# Side-chain requirements of a minibinder against holo-[acyl-carrier-protein] synthase

The target was a bacterial holo-[acyl-carrier-protein] synthase, with the sequence: MSGRNEGSGKGDGKISWPVRALMIRAIGIDIIKIERLKKALQRWGTRLERKVFTPEEINASQGRTRLTYLAGRFAAKEAVFKSLGTGGYWQDIEVLAEKNNKPYIVLQKKMKIIADQKGVKKILISLSHDNDYAIAQAIAIGEEKDQ

The starting design was a minibinder of 94 residues: NDDDDEEEIAISIAILGFAESIDDAKNDPEDKRLLIRLARKLIARQKISSATDVSMFLAVLVDDDDDDDEVDSDFSKLFGDTDDAKEFIRLLRR

Structure prediction before any mutation:
């Protein structure tokens, strides 16, 4: 059943470019000094890893850029928390990579509920780093719902 | 050293999220308020000005299986005030 006005969202946002009428609902950014994560991992080992990173993130981190990989994921989760005004649900945010190493976010459990309540349908992420820092930006995107 | 509104907001969010995330099986709003108050005191005493450091400390404290003796010992030593530190750990482990 439709009957919704097609421009119900922004009244004009219906004019979609080939993009799917996406709307930015929130933005978060975080930067981490990689050395901070290194020291914390040396101190707390698997306790820190298991609390912050999902099993799949830990498995995917195996390789020659592990600290940078994990630092990027840490910053990404922080950016997501900032964009949604929450924190602490580290395991509910999964940062995975496509075959071309492009990162993407999967929200689960409480974080999925929180995002839904805020009208966020998906979160785009971008990561960057150098030798000392990793930075992540999260763009929370949602659609105006019918009605 | 920048007075970063975003950093202060991030720290507040980390503390609140921490309190919410440990409230899964526990439940007492008064305990949550006390945890937040104690966490802010702990952060102020440690010269922690980075949300990253706050998040890492809080994440390590939330462990179902307390296998890392160094974490508990470090908190007790750092605060020197056993009442606040003990109450903080007690509330976390309830």
């Amino acid at each position: 059943m439709s009957g919704r006005n097609e421009g119900s969202g922004k009244g004009d946002g219906k004019i979609s470019w080939p993009v799917r009428a996406l709307m930015i609902r929130a933005i978060g950014i975080d930067i981490i000094k990689i050395e901070r994560l290194k020291k914390a991992l040396q101190r707390w080992g698997t306790r820190l890893e298991r609390k912050v990173f999902t099993p799949e993130e830990i498995n995917a981190s195996q390789g020659r850029t592990r600290l940078t990989y994990l630092a990027g994921r840490f910053a990404a989760k922080e950016a997501v928390f900032k964009s949604l005004g929450t924190g602490g649900y580290w395991q509910d945010i999964e940062v995975l990579a496509e075959k071309n190493n492009k990162p993407y976010i999967v929200l689960q459990k409480k974080m999925k509920i929180i995002a839904d309540q805020k009208g966020v349908k998906k979160i785009l992420i971008s990561l960057s780093h150098d030798n000392d820092y990793a930075i992540a930006q999260a763009i929370a995107i949602g659609e105006e719902k019918d009605q | 050293n920048d007075d970063d509104d975003e950093e202060e907001i991030a720290i507040s969010i980390a503390i609140l999220g921490f309190a919410e995330s440990i409230d899964d099986a526990k439940n007492d709003p008064e305990d949550k308020r006390l945890l937040i108050r104690l966490a802010r005191k702990l952060i102020a005493r440690q010269k922690i000005s980075s949300a990253t450091d706050v998040s890492m400390f809080l994440a390590v404290l939330v462990d179902d299986d307390d296998d890392d003796d160094e974490v508990d010992s470090d908190f007790s030593k750092l605060f020197g005030d056993t009442d606040d530190a003990k109450e903080f750990i007690r509330l976390l482990r309830r």

The site on the target was largely helical. It comprised a hydrophobic surface (I32, L37, A40, W44, L48, V52, F74 and W90), the basic residues R36, R43, R47, R50, K51 and K110, the acidic E78, and a loop running from G87 to Y89. The starting binder met this site mainly through helix 3 and the acidic loop that followed it. All structures and outcomes described here were computed rather than measured, and real binding may differ.

In each round, edits were made to the best binder so far, termed the template, and the variant was compared with it.

## Round 1: F18W/S55E/D63E/D74N

F18W/S55E/D63E/D74N was predicted to weaken binding, and the variant could not be placed reliably on the target. Binder S55 had hydrogen-bonded to target E78, so a glutamate there may have set like charges against each other. However, D63E also altered a salt-bridge partner of target R47, and no single edit could be blamed. The starting design remained the template.

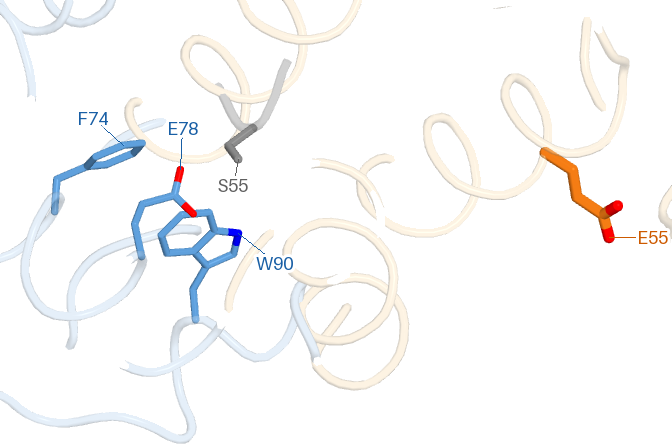
S55E near target F74, E78 and W90, with the variant laid onto the earlier pose; in the close-ups, old side chains are gray, new ones orange and target residues blue. Only one of the repeated predictions is pictured each time, with dashes for its possible hydrogen bonds; some don't hold up in repeat predictions, and the text doesn't count them.

## Round 2: M56N

Due to M56N, the modelled interaction was undermined, and the edit was discarded. The methionine, in helix 3, had rested against target R36, L37 and F74, whereas the asparagine variant had no dependable docking position. A short, polar amide was probably a poor substitute for a long, nonpolar chain on this surface.

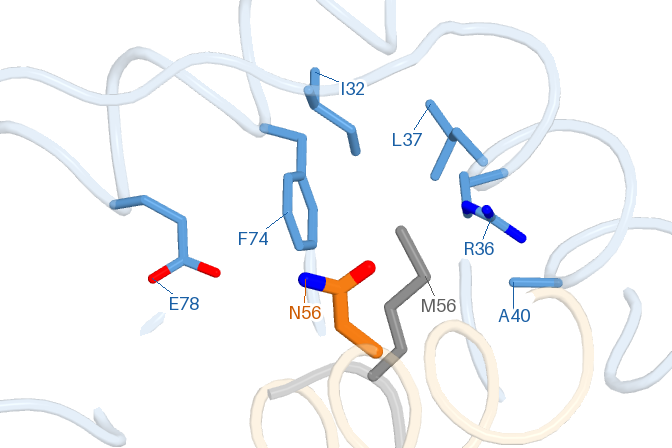
M56N among target I32, R36, L37, A40, F74 and E78.

## Round 3: V62Q

According to the prediction, the V62Q variant bound the target far better than the template. In the loop after helix 3, the valine had lain against target K51 and formed a main-chain hydrogen bond to it. Glutamine kept that bond and added one to the backbone of target G88, which valine's side chain could not supply. Binder T52 and A59 also gained contact with target R36 and W90, respectively, suggesting that the new anchor seated helix 3 more closely. This variant became the template.

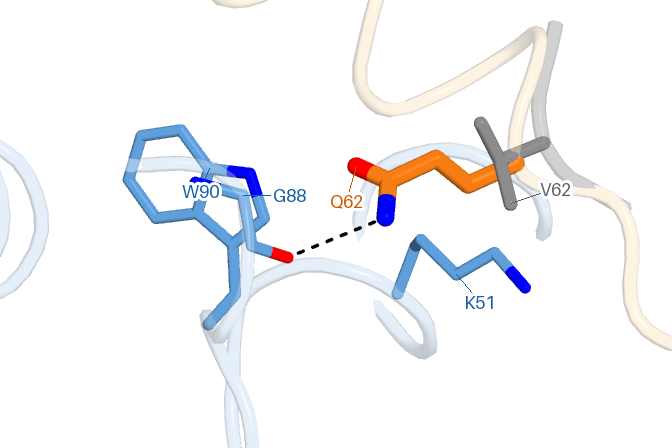
V62Q with target K51, G88 and W90.

## Round 4: S55K

S55K had no clear effect on predicted binding and was not retained. In helix 3, the serine's hydrogen bond to target E78 gave way to a salt bridge with the same residue, while its contact with target W90 disappeared. Minor gains elsewhere made no net difference. Either a hydroxyl or an amine thus appeared to be an acceptable partner for the carboxylate.

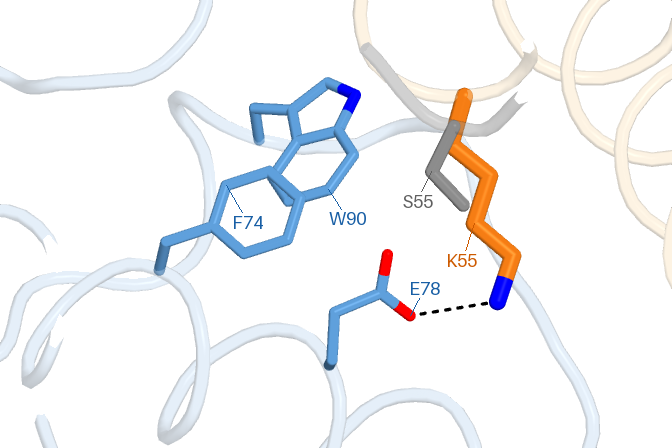
S55K with target F74, E78 and W90.

## Round 5: S21R

With S21R, the computed interaction was essentially undisturbed. Arginine in helix 1 lay against target G88 and Y89, just as serine had, and its charge found no partner. The position seemed to have room for a longer side chain without rewarding it, and the serine was kept.

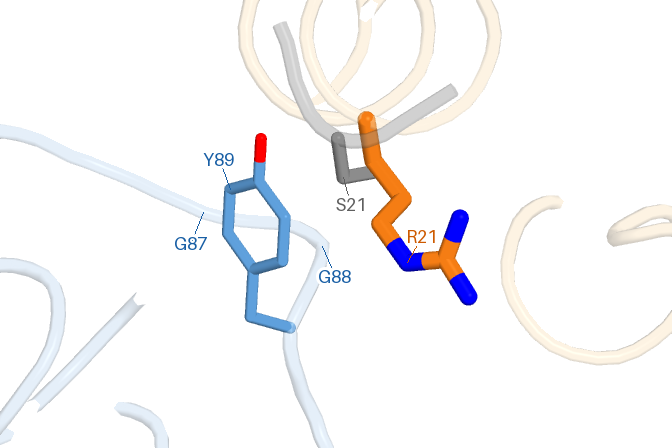
S21R beside target G87, G88 and Y89.

## Round 6: S50E

The S50E variant was predicted to bind far worse than the template and was dropped. The serine, in the loop before helix 3, had only grazed target R36, yet its replacement left the binder without a credible pose. The contacts did not explain this, since an acid beside an arginine would ordinarily seem favorable.

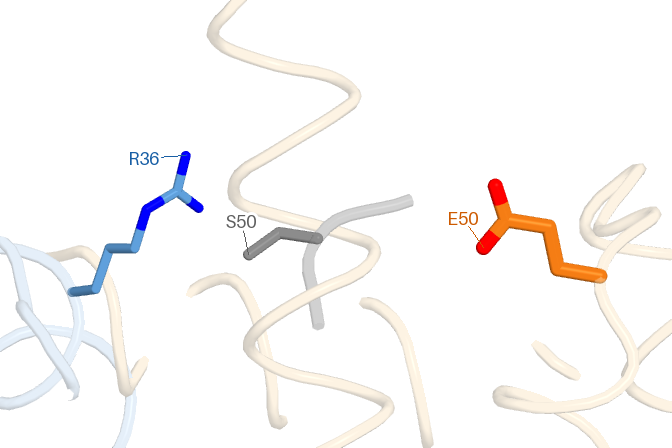
S50E near target R36, with the variant laid onto the earlier pose.

## Round 7: D53N/M56W/F57M/D64G

D53N/M56W/F57M/D64G greatly weakened predicted binding, and no trustworthy complex emerged. The edits removed the charges that had paired binder D53 with target R36 and binder D64 with target K51. They also replaced the aromatic ring lying on target W44 and put a bulky indole where methionine had fitted among target R36, L37, A40, L48 and F74. Any of these could have contributed, and none was carried forward.

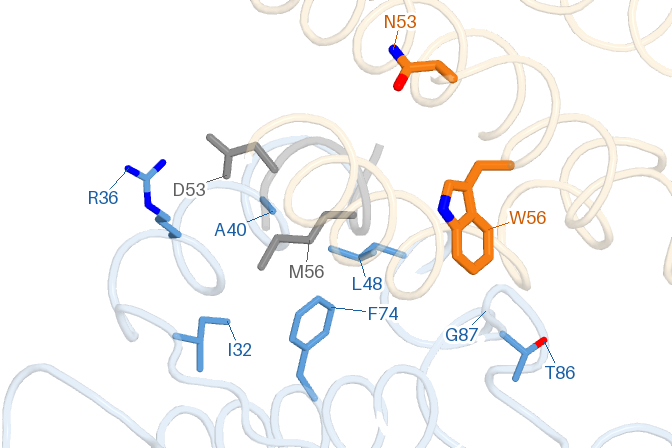
M56W and D53N, laid onto the earlier pose, with target I32, R36, A40, L48, F74, T86 and G87.

## Round 8: D63P

Due to D63P, the predicted interaction was reinforced. In the template, this loop aspartate made only marginal contact with target K51, whereas the proline formed a main-chain hydrogen bond to it. Binder Q62 gained a main-chain bond to target R47, binder D64 a salt bridge with target R50, and binder L78 a contact with target W44. Proline restricts backbone rotation and may have held the loop in a shape suited to the site. The edit entered the template.

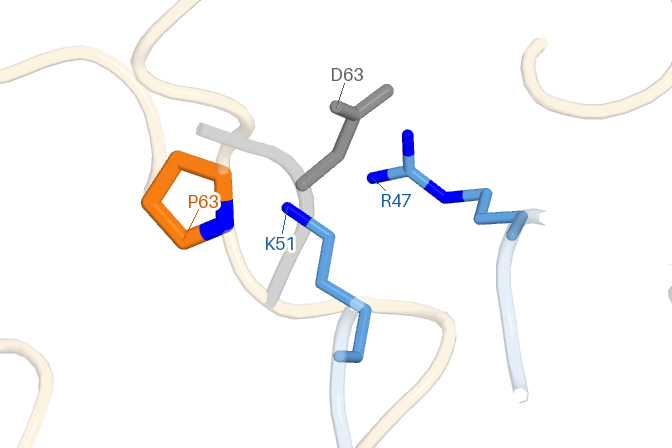
D63P with target R47 and K51.

## Round 9: F18W/A59I/V60I/D64W

According to the prediction, the F18W/A59I/V60I/D64W variant bound worse than the template, which therefore stood. Binder I59 reached target L48, K51, V52 and F74 in addition to W90, but its neighbor I60 kept only target W44, losing R47 and L48. Tryptophan at binder position 64 lay against target R47 and K51 but could not replace the aspartate's salt bridges, while binder W18 remained peripheral. Binder T52 and S55 also lost contact with target F74 and W90, respectively. Extra bulk may have shifted helix 3, although the edits were not separated.

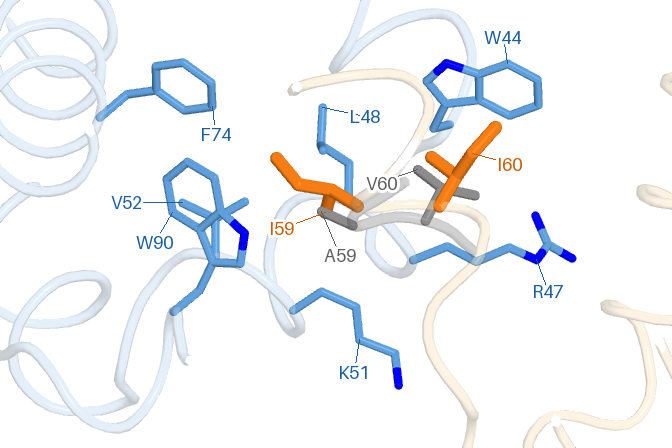
A59I and V60I with target W44, R47, L48, K51, V52, F74 and W90.

## Round 10: I13N/S50D/V60L/D74E

I13N/S50D/V60L/D74E improved predicted binding, and all four edits passed into the template. Binder D50 formed a salt bridge with target R36, which serine had scarcely reached. Binder L60 preserved the valine's contacts with target W44, R47 and L48, while binder N13 and E74 made no persistent contact. The gain came despite the loss of the main-chain bonds from binder Q62 to target R47 and from binder P63 to target K51.

The new salt bridge was a plausible contributor, but was never tested alone. Its appearance suggested that the result of S50E had reflected side-chain length or the earlier template, rather than negative charge itself.

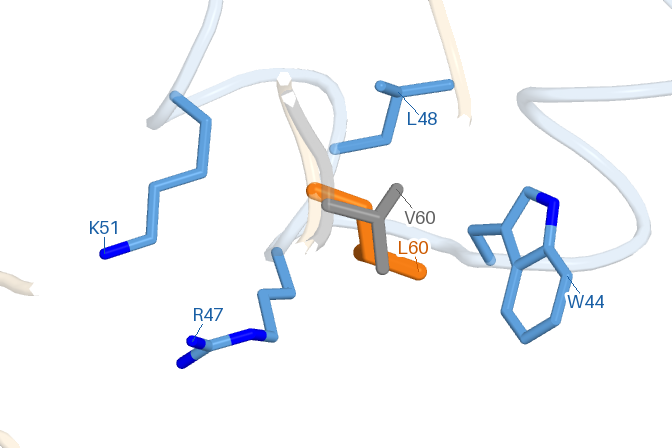
V60L with target W44, R47, L48 and K51.

## Round 11: F57Y/Q62H/D64N/D67G

Due to F57Y/Q62H/D64N/D67G, the computed interaction was undermined, and the set was rejected. Binder Y57 still lay on target W44, and binder H62 preserved the hydrogen bonds to target K51 and G88. The clearer losses were the salt bridges from binder D64 to target K51 and from binder D67 to target R47. Neutralizing the loop beside these basic residues was the likeliest cause, with a new bridge from binder D65 to target K109 apparently insufficient to compensate.

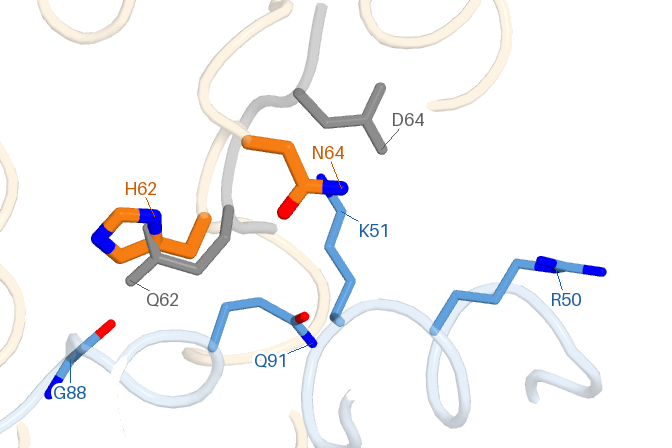
Q62H and D64N with target R50, K51, G88 and Q91.

## Round 12: P63D

The P63D variant was expected to bind worse than the template, so the proline stayed. Both residues made only slight contact with target K51, but on reversion binder D67 lost its salt bridge with target R47. Together with round 8, this suggested that proline acted by organizing the loop more than through any contact of its own.

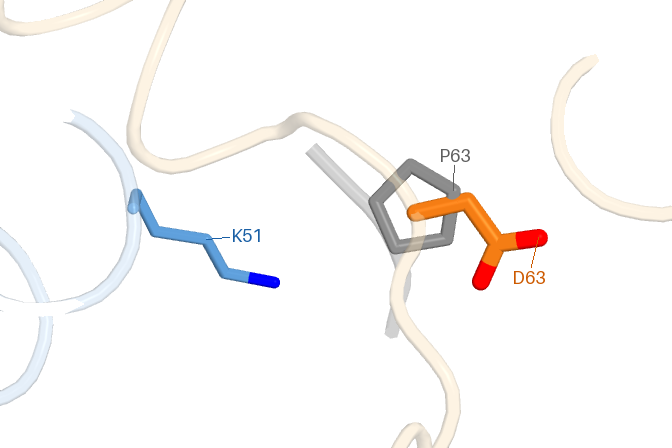
P63D beside target K51.

## Round 13: E70D

E70D had no appreciable effect on modelled binding and was not adopted. Neither acid at this position in helix 4 engaged the target consistently. Elsewhere, binder E20 gained a main-chain bond to target Y89, while binder D24 and M56 lost packing against target K110 and L48, respectively, without changing the outcome.

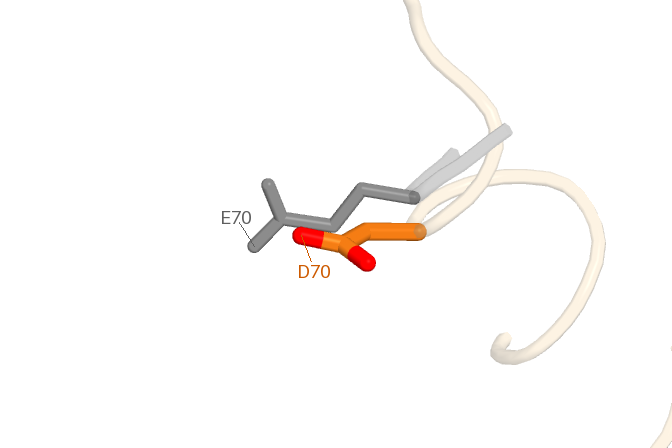
E70D, with no target residue close enough to be drawn.

## Round 14: M56G

Due to M56G, the predicted interaction was severely undermined, and the methionine was retained. Glycine lost target R36, L37 and A40 and only brushed L48 and F74. The damage extended along helix 3, as binder T52 lost target I32, and binder L60 lost both target L48 and its bond to target R47. Removing the side chain probably left a cavity at the center of the interface, and glycine may also have loosened the helix.

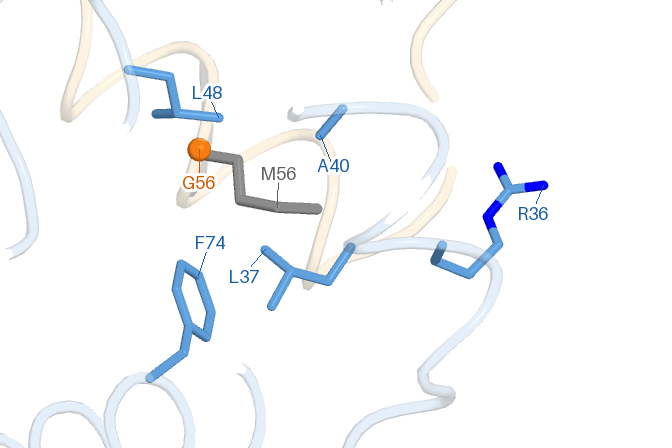
M56G with target R36, L37, A40, L48 and F74.

## Round 15: M56Q/A59M/Q62L/D64W

According to the prediction, the M56Q/A59M/Q62L/D64W variant bound far worse than the template, with no convincing placement on the target. It put a polar group at the hydrophobic center and enlarged the alanine facing target W90. It also removed the side chains that had bonded to target G88 and K51. The outcome agreed with the other replacements of binder M56, but could not be assigned to one edit. The template was unchanged.

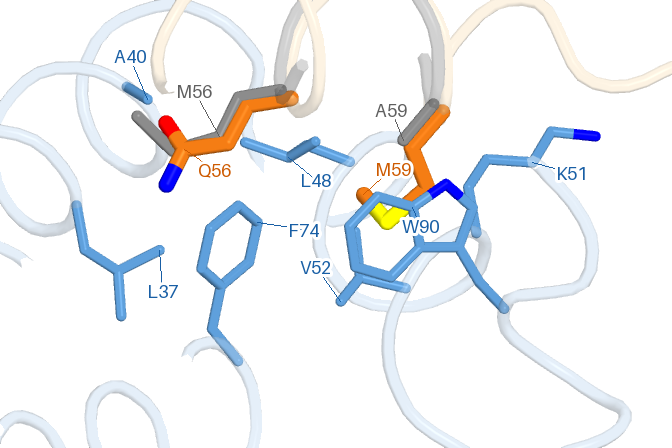
M56Q and A59M, laid onto the earlier pose, with target L37, A40, L48, K51, V52, F74 and W90.

## Round 16: E74H

E74H left predicted binding about the same and was not kept. The glutamate in binder helix 4 had no lasting contact with the target, and histidine reached only the edge of target W44, probably too lightly to matter.

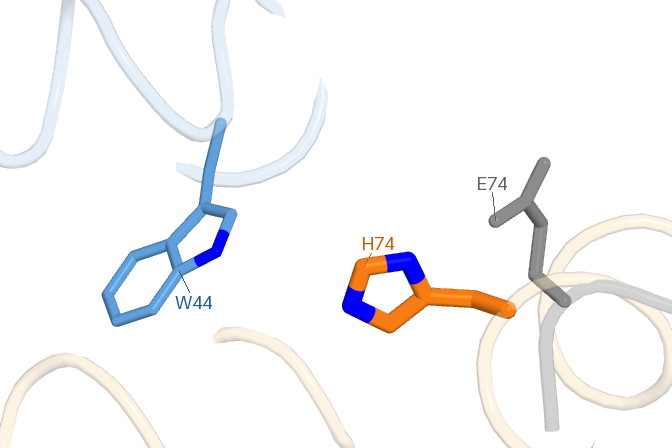
E74H near target W44.

## Round 17: D66V

With D66V, the modelled interaction was largely undisturbed, and the template was retained. Neither residue at this loop position held a stable contact, although binder D67 gained salt bridges with target R50 and K51. Not every acid in the loop was therefore needed, perhaps because its neighbors already served the target's basic residues.

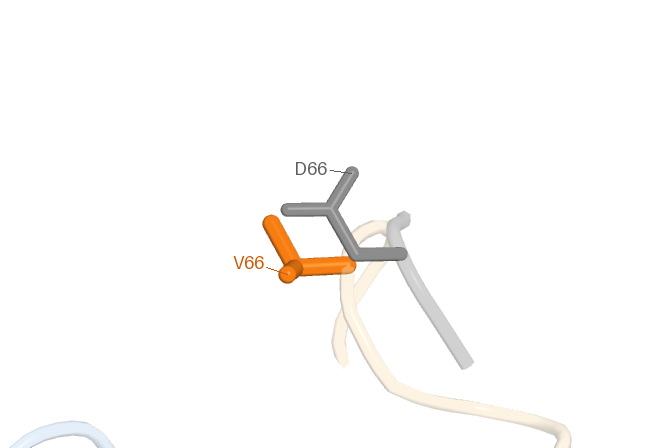
D66V, with no target residue near enough to be drawn.

## Round 18: V71L

The V71L variant was predicted to bind much as the template did, and was not carried forward. The longer side chain in helix 4 settled against target R47, which valine had hardly reached, and binder D67 gained a salt bridge with target K51. These additions at the rim of the interface brought no evident benefit.

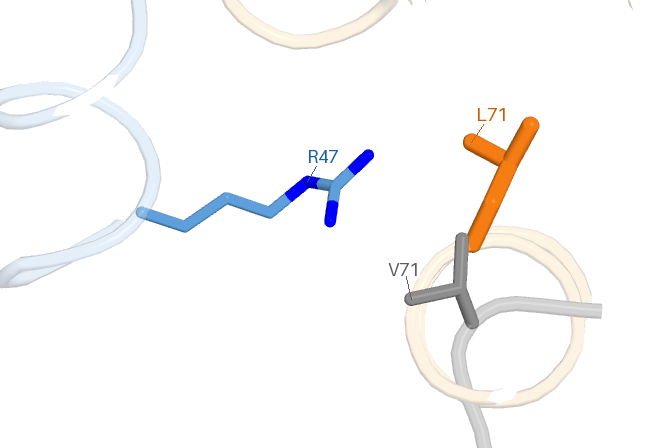
V71L beside target R47.

## The final design

The best design overall was the template established in round 10: NDDDDEEEIAISNAILGFAESIDDAKNDPEDKRLLIRLARKLIARQKISDATDVSMFLALLQPDDDDDDEVDSEFSKLFGDTDDAKEFIRLLRR

It carried I13N/S50D/V60L/Q62 and P63 together with D74E, the glutamine and proline having come from V62Q and D63P. It was predicted to bind far better than the starting design, and its interface was modelled with confidence.

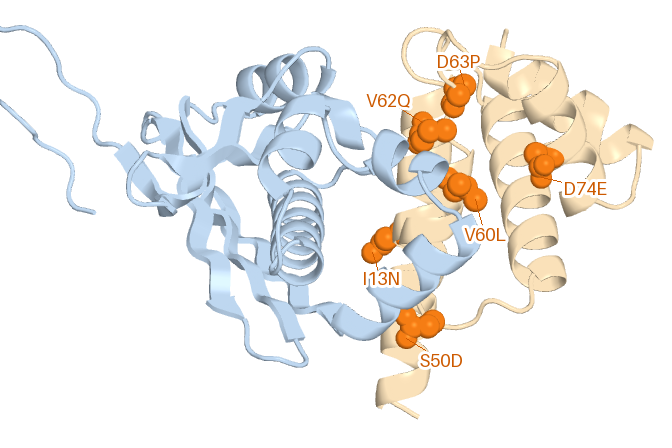
The final complex, with the target in pale blue, the binder in pale orange and side chains that differ from the start as orange spheres.

## What the target wanted from a binder

The predictions favored a hydrophobic face on binder helix 3, centered on M56, whose long, flexible chain lay among target R36, L37, A40, L48 and F74. Around it, binder T52 covered target I32 and F74, F57 and L60 covered target W44, and the small A59 faced target W90. Binder position 55 accepted serine or lysine as a partner for target E78.

In the following loop, the predictions favored a hydrogen-bond donor at binder position 62 that could reach the backbone of target G88, and a proline at 63. Aspartates bordered the hydrophobic face, with binder D50 and D53 pairing with target R36, D64 with target K51, and D67 with target R47. The single edits tried at binder positions 21, 66, 70, 71 and 74 made little difference.

The clearest things to avoid were shortening binder M56 to asparagine or glycine, placing glutamate at 50, and returning P63 to aspartate. On the weaker evidence of combined edits, the predictions also disfavored an acid facing target E78, extra bulk at binder positions 56 and 59, and loss of the charges at 64 and 67.